Designing a nanobody against a bacterial Nudix hydrolase domain protein

The target is a bacterial protein containing a Nudix hydrolase domain. The site considered here is made of strands and loops with a small helical portion, and it mixes hydrophobic, polar and charged side chains.

Target sequence: MRCLFTMDTKDYPKDGKRIVRPSTRSIIIKENRLALVYSQKYHYYKFPGGGIEAQEDPKSALIRETLEETGLAVIPTSIREYGYVHRIQKGEPEGIFIQDNYYYFCETRQGVGGTHLDDYEEAEGFTLAFVTSEEALQENQLKDHASADPLMIQRESRVMNLLVAEGYLDKKR

Starting nanobody: QVQLVESGGGLVQAGGSLRLSCAASGFTISYYSMAWYRQAPGKEREWVAAIGPLDGGTKYADSVKGRFTISRDNAKNTVYLQMNSLKPEDTAVYYCYVKPPGGYWGQGTQVTVSA

Computed backbone of the complex, before any changes:
């Protein structure tokens, strides 16, 4: 899987203990719109996804996290690699935090009943929407995100810009 | 301008059924998460059911699971709440809500369930 870009803060000791937190992200495109998760609390859009658990394969993590966050049921045979973003920064409380976010194109079918859609929204403040890249990029650029992770928001926005630049999306259509 | 208009409320005996409608204008409901909330007299507004955009699923509060069904007709730009096996504790004003970034509430429709 190709590296899309690296986000390196260079604010950590070179010999610090490494804490590695790989994650998966689903790219779901329908009618020139992205399936994105909107944070009501912090006013940003992100791709559905989350951390890969111990001994969990990336495809299983993608399906699980997408369903939990959005209620969208990923079709496993539709999953195709896009690329990854390498993120490295000072760890908390110490050391080196490393997170590779693996982005996959995928298709979905009708969601299953009884998903955690609203429970996830209440706990995390997230809401699923299908939005144009312009709508998502404007929100991520123009709003005050308060205490939300600025590197994560920047990462998501850069991936959206890459999808437009590479012809997978028209910014307005 | 965005507008949500609920209808279908009324008086019904316990064990009966009602179907609520939420007609939306000014936006396309198929791209957003939609929800029903309710508020009984003297209580806080509580979540009842939600439906995700397009291929998204549905979710229900435990108190209504198996009795209520949320659905959407994209051609009519309308969300429904089918309420079966109604109980007196279901008595409330029911509100339609388009989740953020929309963040709009309807005016509400009264549901009264008599013993």
């Amino acid at each position: 899987m190709r590296c899309l870009f690296t986000m390196d803060t260079k604010d950590y000791p070179k010999d610090g203990k490494r804490i590695v937190r790989p994650s998966t992200r689903s790219i779901i495109i329908k009618e020139n719109r992205l399936a994105l998760v909107y944070s009501q609390k912090y006013h940003y859009y992100k791709f559905p996804g989350g951390g890969i658990e111990a001994q969990e394969d990336p495809k299983s993590a993608l399906i699980r996290e997408t369903l939990e966050e959005t209620g969208l049921a990923v079709i496993p045979t539709s999953i195709r690699e896009y690329g990854y973003v390498h993120r490295i920064q000072k760890g908390e409380p110490e050391g080196i935090f490393i997170q590779d976010n693996y982005y996959y194109f995928c298709e979905t079918r009708q969601g299953v009943g009884g998903t955690h859609l609203d429970d996830y929204e209440e706990a995390e403040g997230f809401t699923l929407a299908f939005v144009t890249s312009e709508e998502a990029l404007q929100e991520n650029q123009l709003k005050d995100h308060a205490s939300a992770d600025p590197l994560m928001i920047q990462r998501e926005s850069r991936v959206m810009n890459l999808l437009v630049a590479e012809g997978y999306l028209d910014k307005k259509r | 301008q965005v507008q949500l208009v609920e209808s279908g409320g009324g008086l019904v005996q316990a064990g009966g059924s009602l179907r609520l409608s939420c007609a939306a204008s000014g936006f396309t409901i198929s791209y957003y998460s939609m929800a029903w909330y309710r508020q009984a007299p003297g209580k806080e507004r509580e979540w009842v059911a939600a439906i995700g955009p397009l291929d998204g699923g549905t979710k229900y509060a435990d108190s209504v699971k198996g009795r209520f069904t949320i659905s959407r007709d994209n051609a009519k730009n309308t969300v429904y709440l089918q309420m079966n096996s109604l109980k007196p504790e279901d008595t409330a004003v029911y509100y339609c809500y388009v989740k953020p970034p929309g963040g709009y509430w309807g005016q509400g429709t009264q549901v009264t369930v008599s013993a």

Every structure and effect described here comes from computer prediction, not from measurement. Residues are numbered sequentially along each chain, without an antibody numbering scheme, and belong to the nanobody unless marked as the target's. Each trial is made from, and compared with, the best design so far, called the parent sequence.

1. What does arginine in place of Ser33 do in CDR1? The starting nanobody cannot be placed reliably on the target, so the serine has no known partners. Predicted affinity falls. The placement remains uncertain with the long, positively charged arginine, leaving no contacts to explain the result.

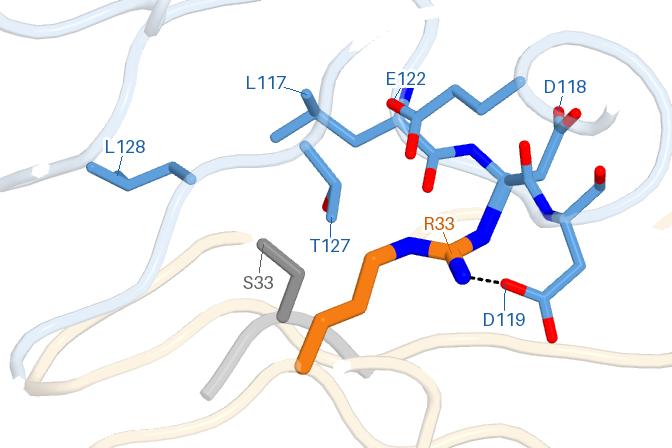
Arginine (orange) in place of Ser33 (gray), with target residues in blue, including Leu117, Asp118, Thr127 and Leu128. Dashes in these pictures mark polar contacts in a single prediction; the text follows the consensus of the predictions, so the two can differ.

2. How does glutamine in place of Asp55 fare in CDR2? This removes a negative charge from a residue whose contacts are likewise unknown. The calculation disfavors it, and with no dependable model of the complex the reason stays open.

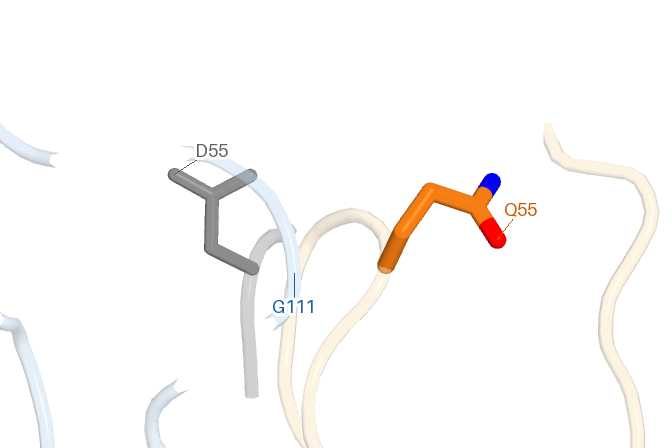
Glutamine in place of Asp55 near target Gly111, with the old binder laid onto the new pose.

3. What about aspartate in place of Tyr31 in CDR1? An aromatic ring with no established partners gives way to a short acid. The substitution is predicted to weaken binding. The nanobody again has no settled position, and the starting design remains the parent sequence.

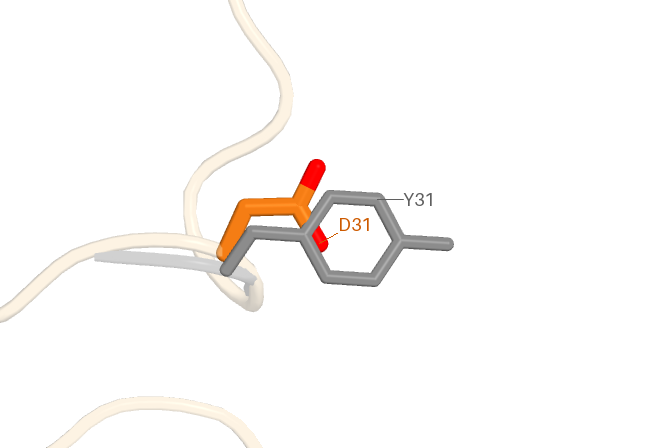
Aspartate in place of Tyr31, with the old binder laid onto the new pose and no target residue close enough to draw.

4. What follows from alanine in place of Gly52 in CDR2? The glycine has no assignable contacts, and alanine adds a methyl group. This is predicted to be advantageous, and Ala52 joins the parent sequence. The nanobody now takes a well-defined position, with Ala52 against target Val112. The methyl may supply hydrophobic contact, restrict a flexible loop, or both.

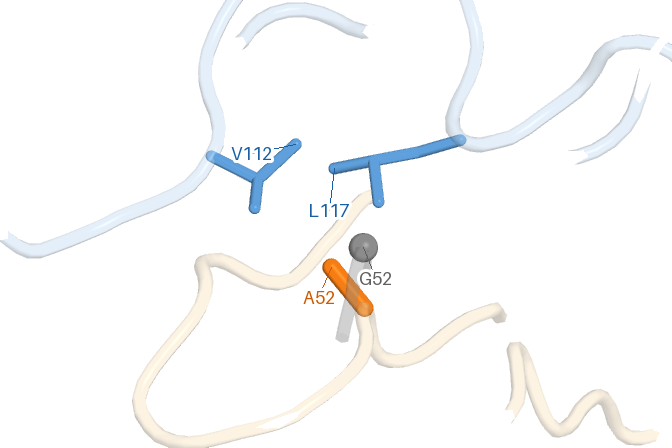
Alanine in place of Gly52, with target Val112 and Leu117.

5. What is the effect of phenylalanine in place of Tyr31? The tyrosine now hydrogen-bonds to target Glu31, lies against target Arg33 and Phe130, and shares a backbone hydrogen bond with the latter. The substitution is predicted to be tolerated, with no clear gain, so Tyr31 stays. Phenylalanine touches target Glu31 without bonding to it and keeps the other contacts, while Ser33 gains a hydrogen bond to the backbone of target Leu128. Given the earlier result with aspartate, the ring seems to matter more than its hydroxyl.

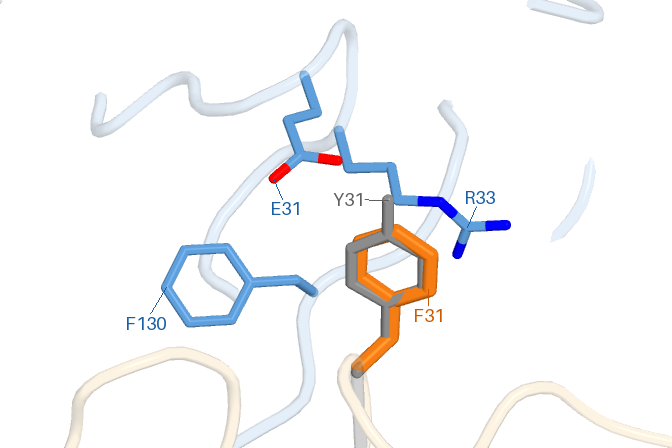
Phenylalanine in place of Tyr31, with target Glu31, Arg33 and Phe130.

6. How does the design respond to arginine in place of Pro100 in CDR3? The proline rests on target Tyr38, Thr127 and Ala129. Predicted affinity rises, and Arg100 is carried forward. It forms a salt bridge with target Glu135, which Tyr32 now touches too. Hydrogen bonds also appear from Ser33 to the backbone of target Leu128 and from Tyr97 to target Gln40. Charge pairing and these neighboring gains probably outweigh the lost proline contacts.

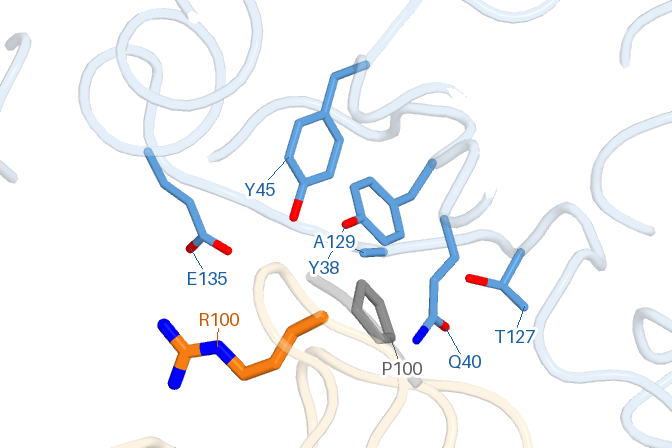
Arginine in place of Pro100, with target residues including Tyr38, Thr127, Ala129 and Glu135.

7. What happens with glutamine in place of Ser33 and glycine in place of Lys99 together? The serine bonds to the backbone of target Leu128. The CDR3 lysine contacts target Gln40, Tyr120 and Thr127 and hydrogen-bonds to the backbone of target Gly125. The pair is favored by the calculation, and both enter the parent sequence. Gln33 meets target Leu117 and Thr127 and pairs backbones with target Leu128, while Gly99 only grazes target Gln40 and Thr127. In CDR2, Leu54 reaches target Lys30, and Asp55 forms a backbone hydrogen bond with target Gly111. The nanobody may be seated better overall, but this trial alone cannot credit either substitution.

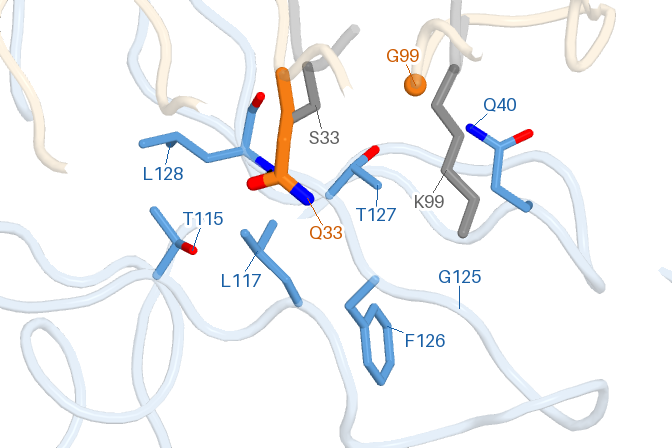
Glutamine in place of Ser33 and glycine in place of Lys99, with target residues including Gln40, Leu117, Thr127 and Leu128.

8. What comes of combining phenylalanine in place of Tyr31 with tryptophan in place of Arg100? The tyrosine engages target Glu31, Arg33 and Phe130, and the arginine pairs with target Glu135. This variant is expected to be a far weaker binder, and it can no longer be positioned with confidence. Since phenylalanine was tolerated in an earlier parent sequence, suspicion falls on the bulky, uncharged tryptophan, although it is not tested alone.

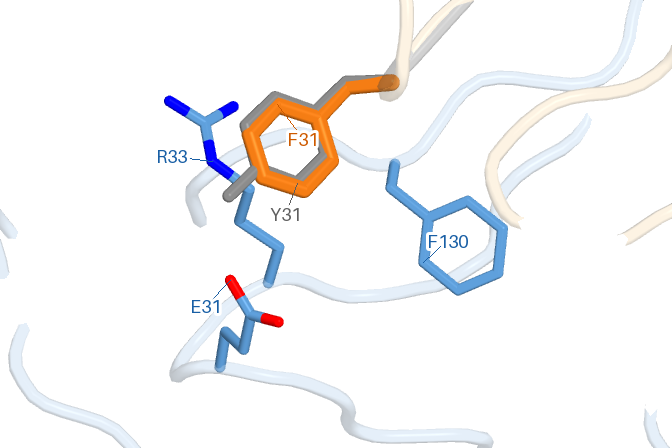
Phenylalanine in place of Tyr31, with target Glu31, Arg33 and Phe130.

9. What does proline in place of Arg100 do on its own? This restores the starting residue where the salt bridge to target Glu135 sits. Predicted affinity falls sharply, and the defined placement is lost. Proline allowed a well-defined complex earlier, so the present parent sequence appears to depend more on arginine, whether for its charge or for the backbone shapes it permits.

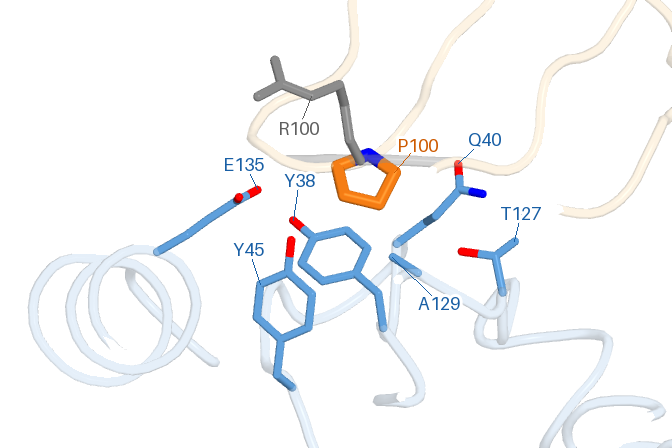
Proline in place of Arg100, with target residues including Tyr38, Gln40 and Glu135.

10. How do alanine in place of Val98 and serine in place of Gly99 perform in CDR3? The valine has no consistent target contact, and the glycine just brushes target Gln40 and Thr127. The pair is predicted to be damaging. Ala98 also lacks a steady partner and Ser99 presses on target Thr127, while Gln33 and Ala50 lose touch with target Leu117. A side chain at position 99 may displace the nanobody, or the smaller alanine may support the loop less well.

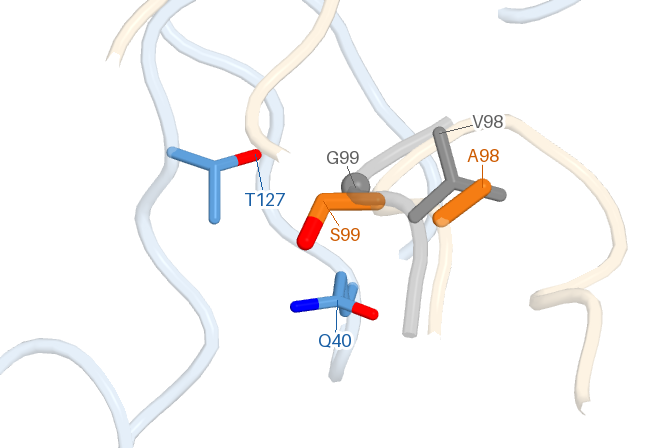
Alanine in place of Val98 and serine in place of Gly99, with target Gln40 and Thr127.

11. And aspartate in place of Gly99, with Val98 retained? Here an acid takes over from the glycine that skims target Gln40 and Thr127. The calculation strongly disfavors it. Asp99 sits against target Thr127, but Gln33 and Ala50 again lose target Leu117, and Tyr31 loses its packing against target Glu31. The repeated pattern suggests that side chains here disturb the fit elsewhere. Repulsion from nearby target Glu121 may add to the cost.

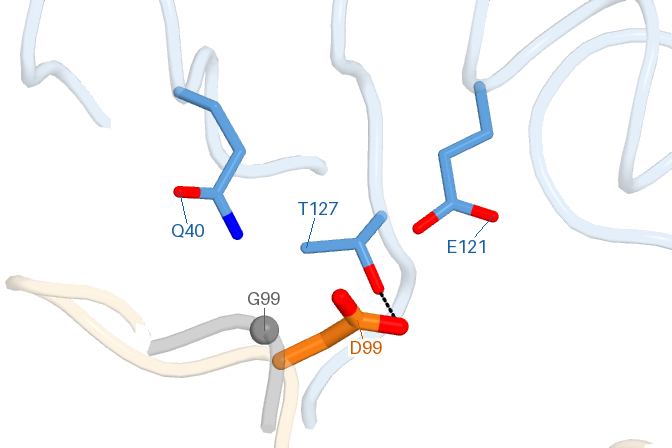
Aspartate in place of Gly99, with target Gln40, Glu121 and Thr127.

12. How does isoleucine in place of Gln33 compare? The glutamine lies along target Leu117 and Thr127 and makes a backbone hydrogen bond with target Leu128. Predicted affinity is essentially unchanged, so the parent sequence stands. Isoleucine touches all three residues but lacks that bond, while the backbone of Arg100 gains one to target Gln40. The gains and the loss may roughly cancel.

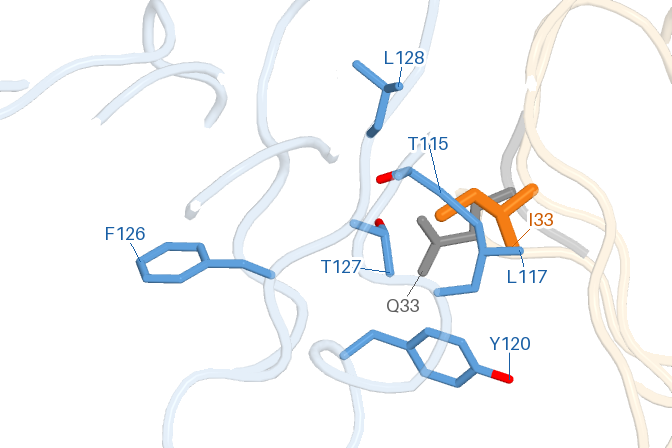
Isoleucine in place of Gln33, with target residues including Leu117, Thr127 and Leu128.

13. What of serine in place of Gln33? This returns the starting residue to a position where glutamine contacts target Leu117, Thr127 and Leu128. The substitution is predicted to strengthen binding and is kept. Serine preserves the backbone pairing with target Leu128 and adds a hydrogen bond from its hydroxyl to that same backbone. The Arg100 backbone also bonds to target Gln40. A short, well-placed polar group seems to be worth more than glutamine's broader contact. This design differs from that of trial 6 only by Gly99, so the predicted gain in trial 7 can now be traced to the glycine.

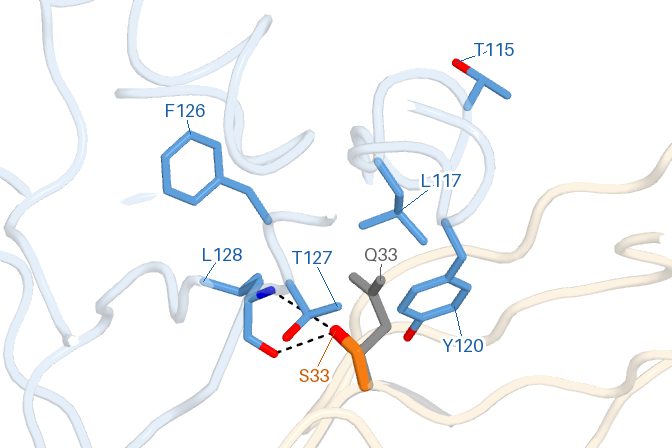
Serine in place of Gln33, with target residues including Leu117, Thr127 and Leu128.

14. What does arginine in place of Pro101 bring to CDR3? The proline nestles against target Tyr38, Tyr45 and Glu139. The substitution is predicted to be severely damaging. Arginine hydrogen-bonds to target Gln138 and still touches target Glu139, but it leaves both tyrosines, and Arg100 loses its bond to target Gln40. New contacts from Trp47 to target Tyr120 and from the Gly102 backbone to target Tyr38 do not compensate. Proline's compact ring probably suits the aromatic patch while holding the loop in shape.

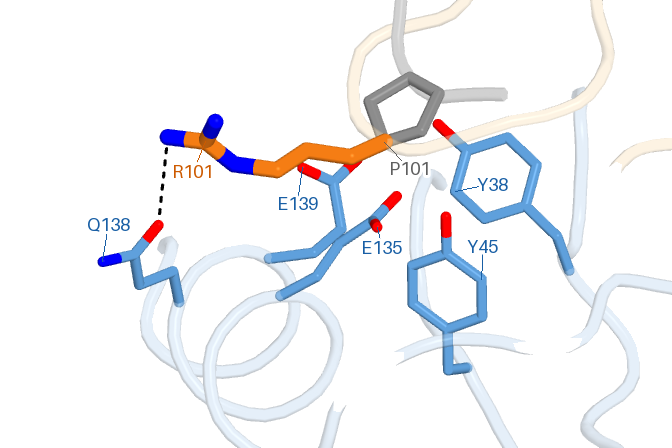
Arginine in place of Pro101, with target residues including Tyr38, Tyr45, Gln138 and Glu139.

15. How does methionine in place of Leu54 fare in CDR2? The leucine leans on target Lys30 and Phe130. The calculation finds little difference, and Leu54 stays. Methionine keeps target Phe130 and trades target Lys30 for Glu31, while the bonds from Asp55 to target Gly111 and from Arg100 to target Gln40 disappear. Either hydrophobic side chain seems adequate, though the contacts do not explain why those losses cost so little.

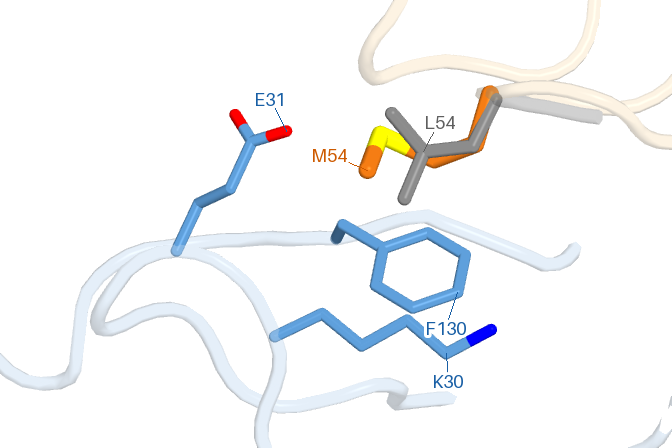
Methionine in place of Leu54, with target Lys30, Glu31 and Phe130.

The best design is that of trial 13, which is expected to be a far stronger binder than the start and has a confidently predicted interface. It carries alanine in place of Gly52, glycine in place of Lys99 and arginine in place of Pro100.

Final nanobody: QVQLVESGGGLVQAGGSLRLSCAASGFTISYYSMAWYRQAPGKEREWVAAIAPLDGGTKYADSVKGRFTISRDNAKNTVYLQMNSLKPEDTAVYYCYVGRPGGYWGQGTQVTVSA

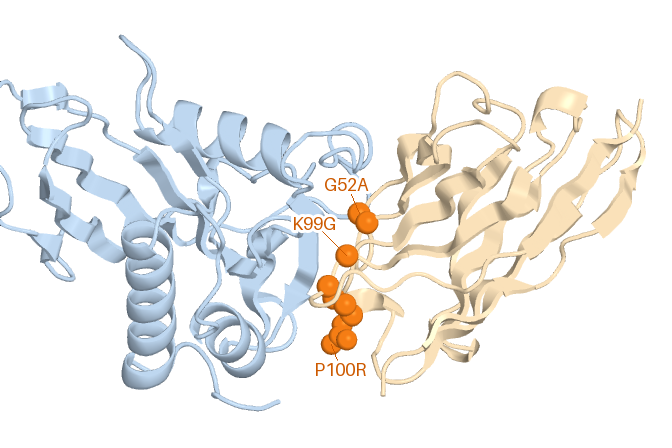
The whole final complex, with the target in pale blue, the binder in pale orange and side chains that differ from the start as orange spheres.

Against this target, the predictions favor a CDR1 that pairs its backbone with the strand bearing target Leu128 and Phe130. They prefer an aromatic ring at position 31 and serine at 33, and between these Tyr32 hydrogen-bonds to target Glu135. In CDR2 they favor alanine over glycine at 52, which ends up on target Leu117 along with Ala50, and accept leucine or methionine at 54 against target Phe130. Ala35, framework Tyr37 and Tyr97 gather around target Tyr120, though none is varied here.

In CDR3, the predictions favor glycine at 99, arginine at 100 and proline at 101, the last resting on target Tyr38 and Tyr45. Arginine's salt bridge appears in earlier parent sequences, but its steady contact in the final model is a backbone hydrogen bond to target Gln40, so charge may be only part of its value. The choices to avoid are lysine or aspartate at 99, proline and probably tryptophan at 100, and arginine at 101. Aspartate at 31, arginine at 33 and glutamine at 55 are also disfavored, although they are tried only in the poorly defined starting design.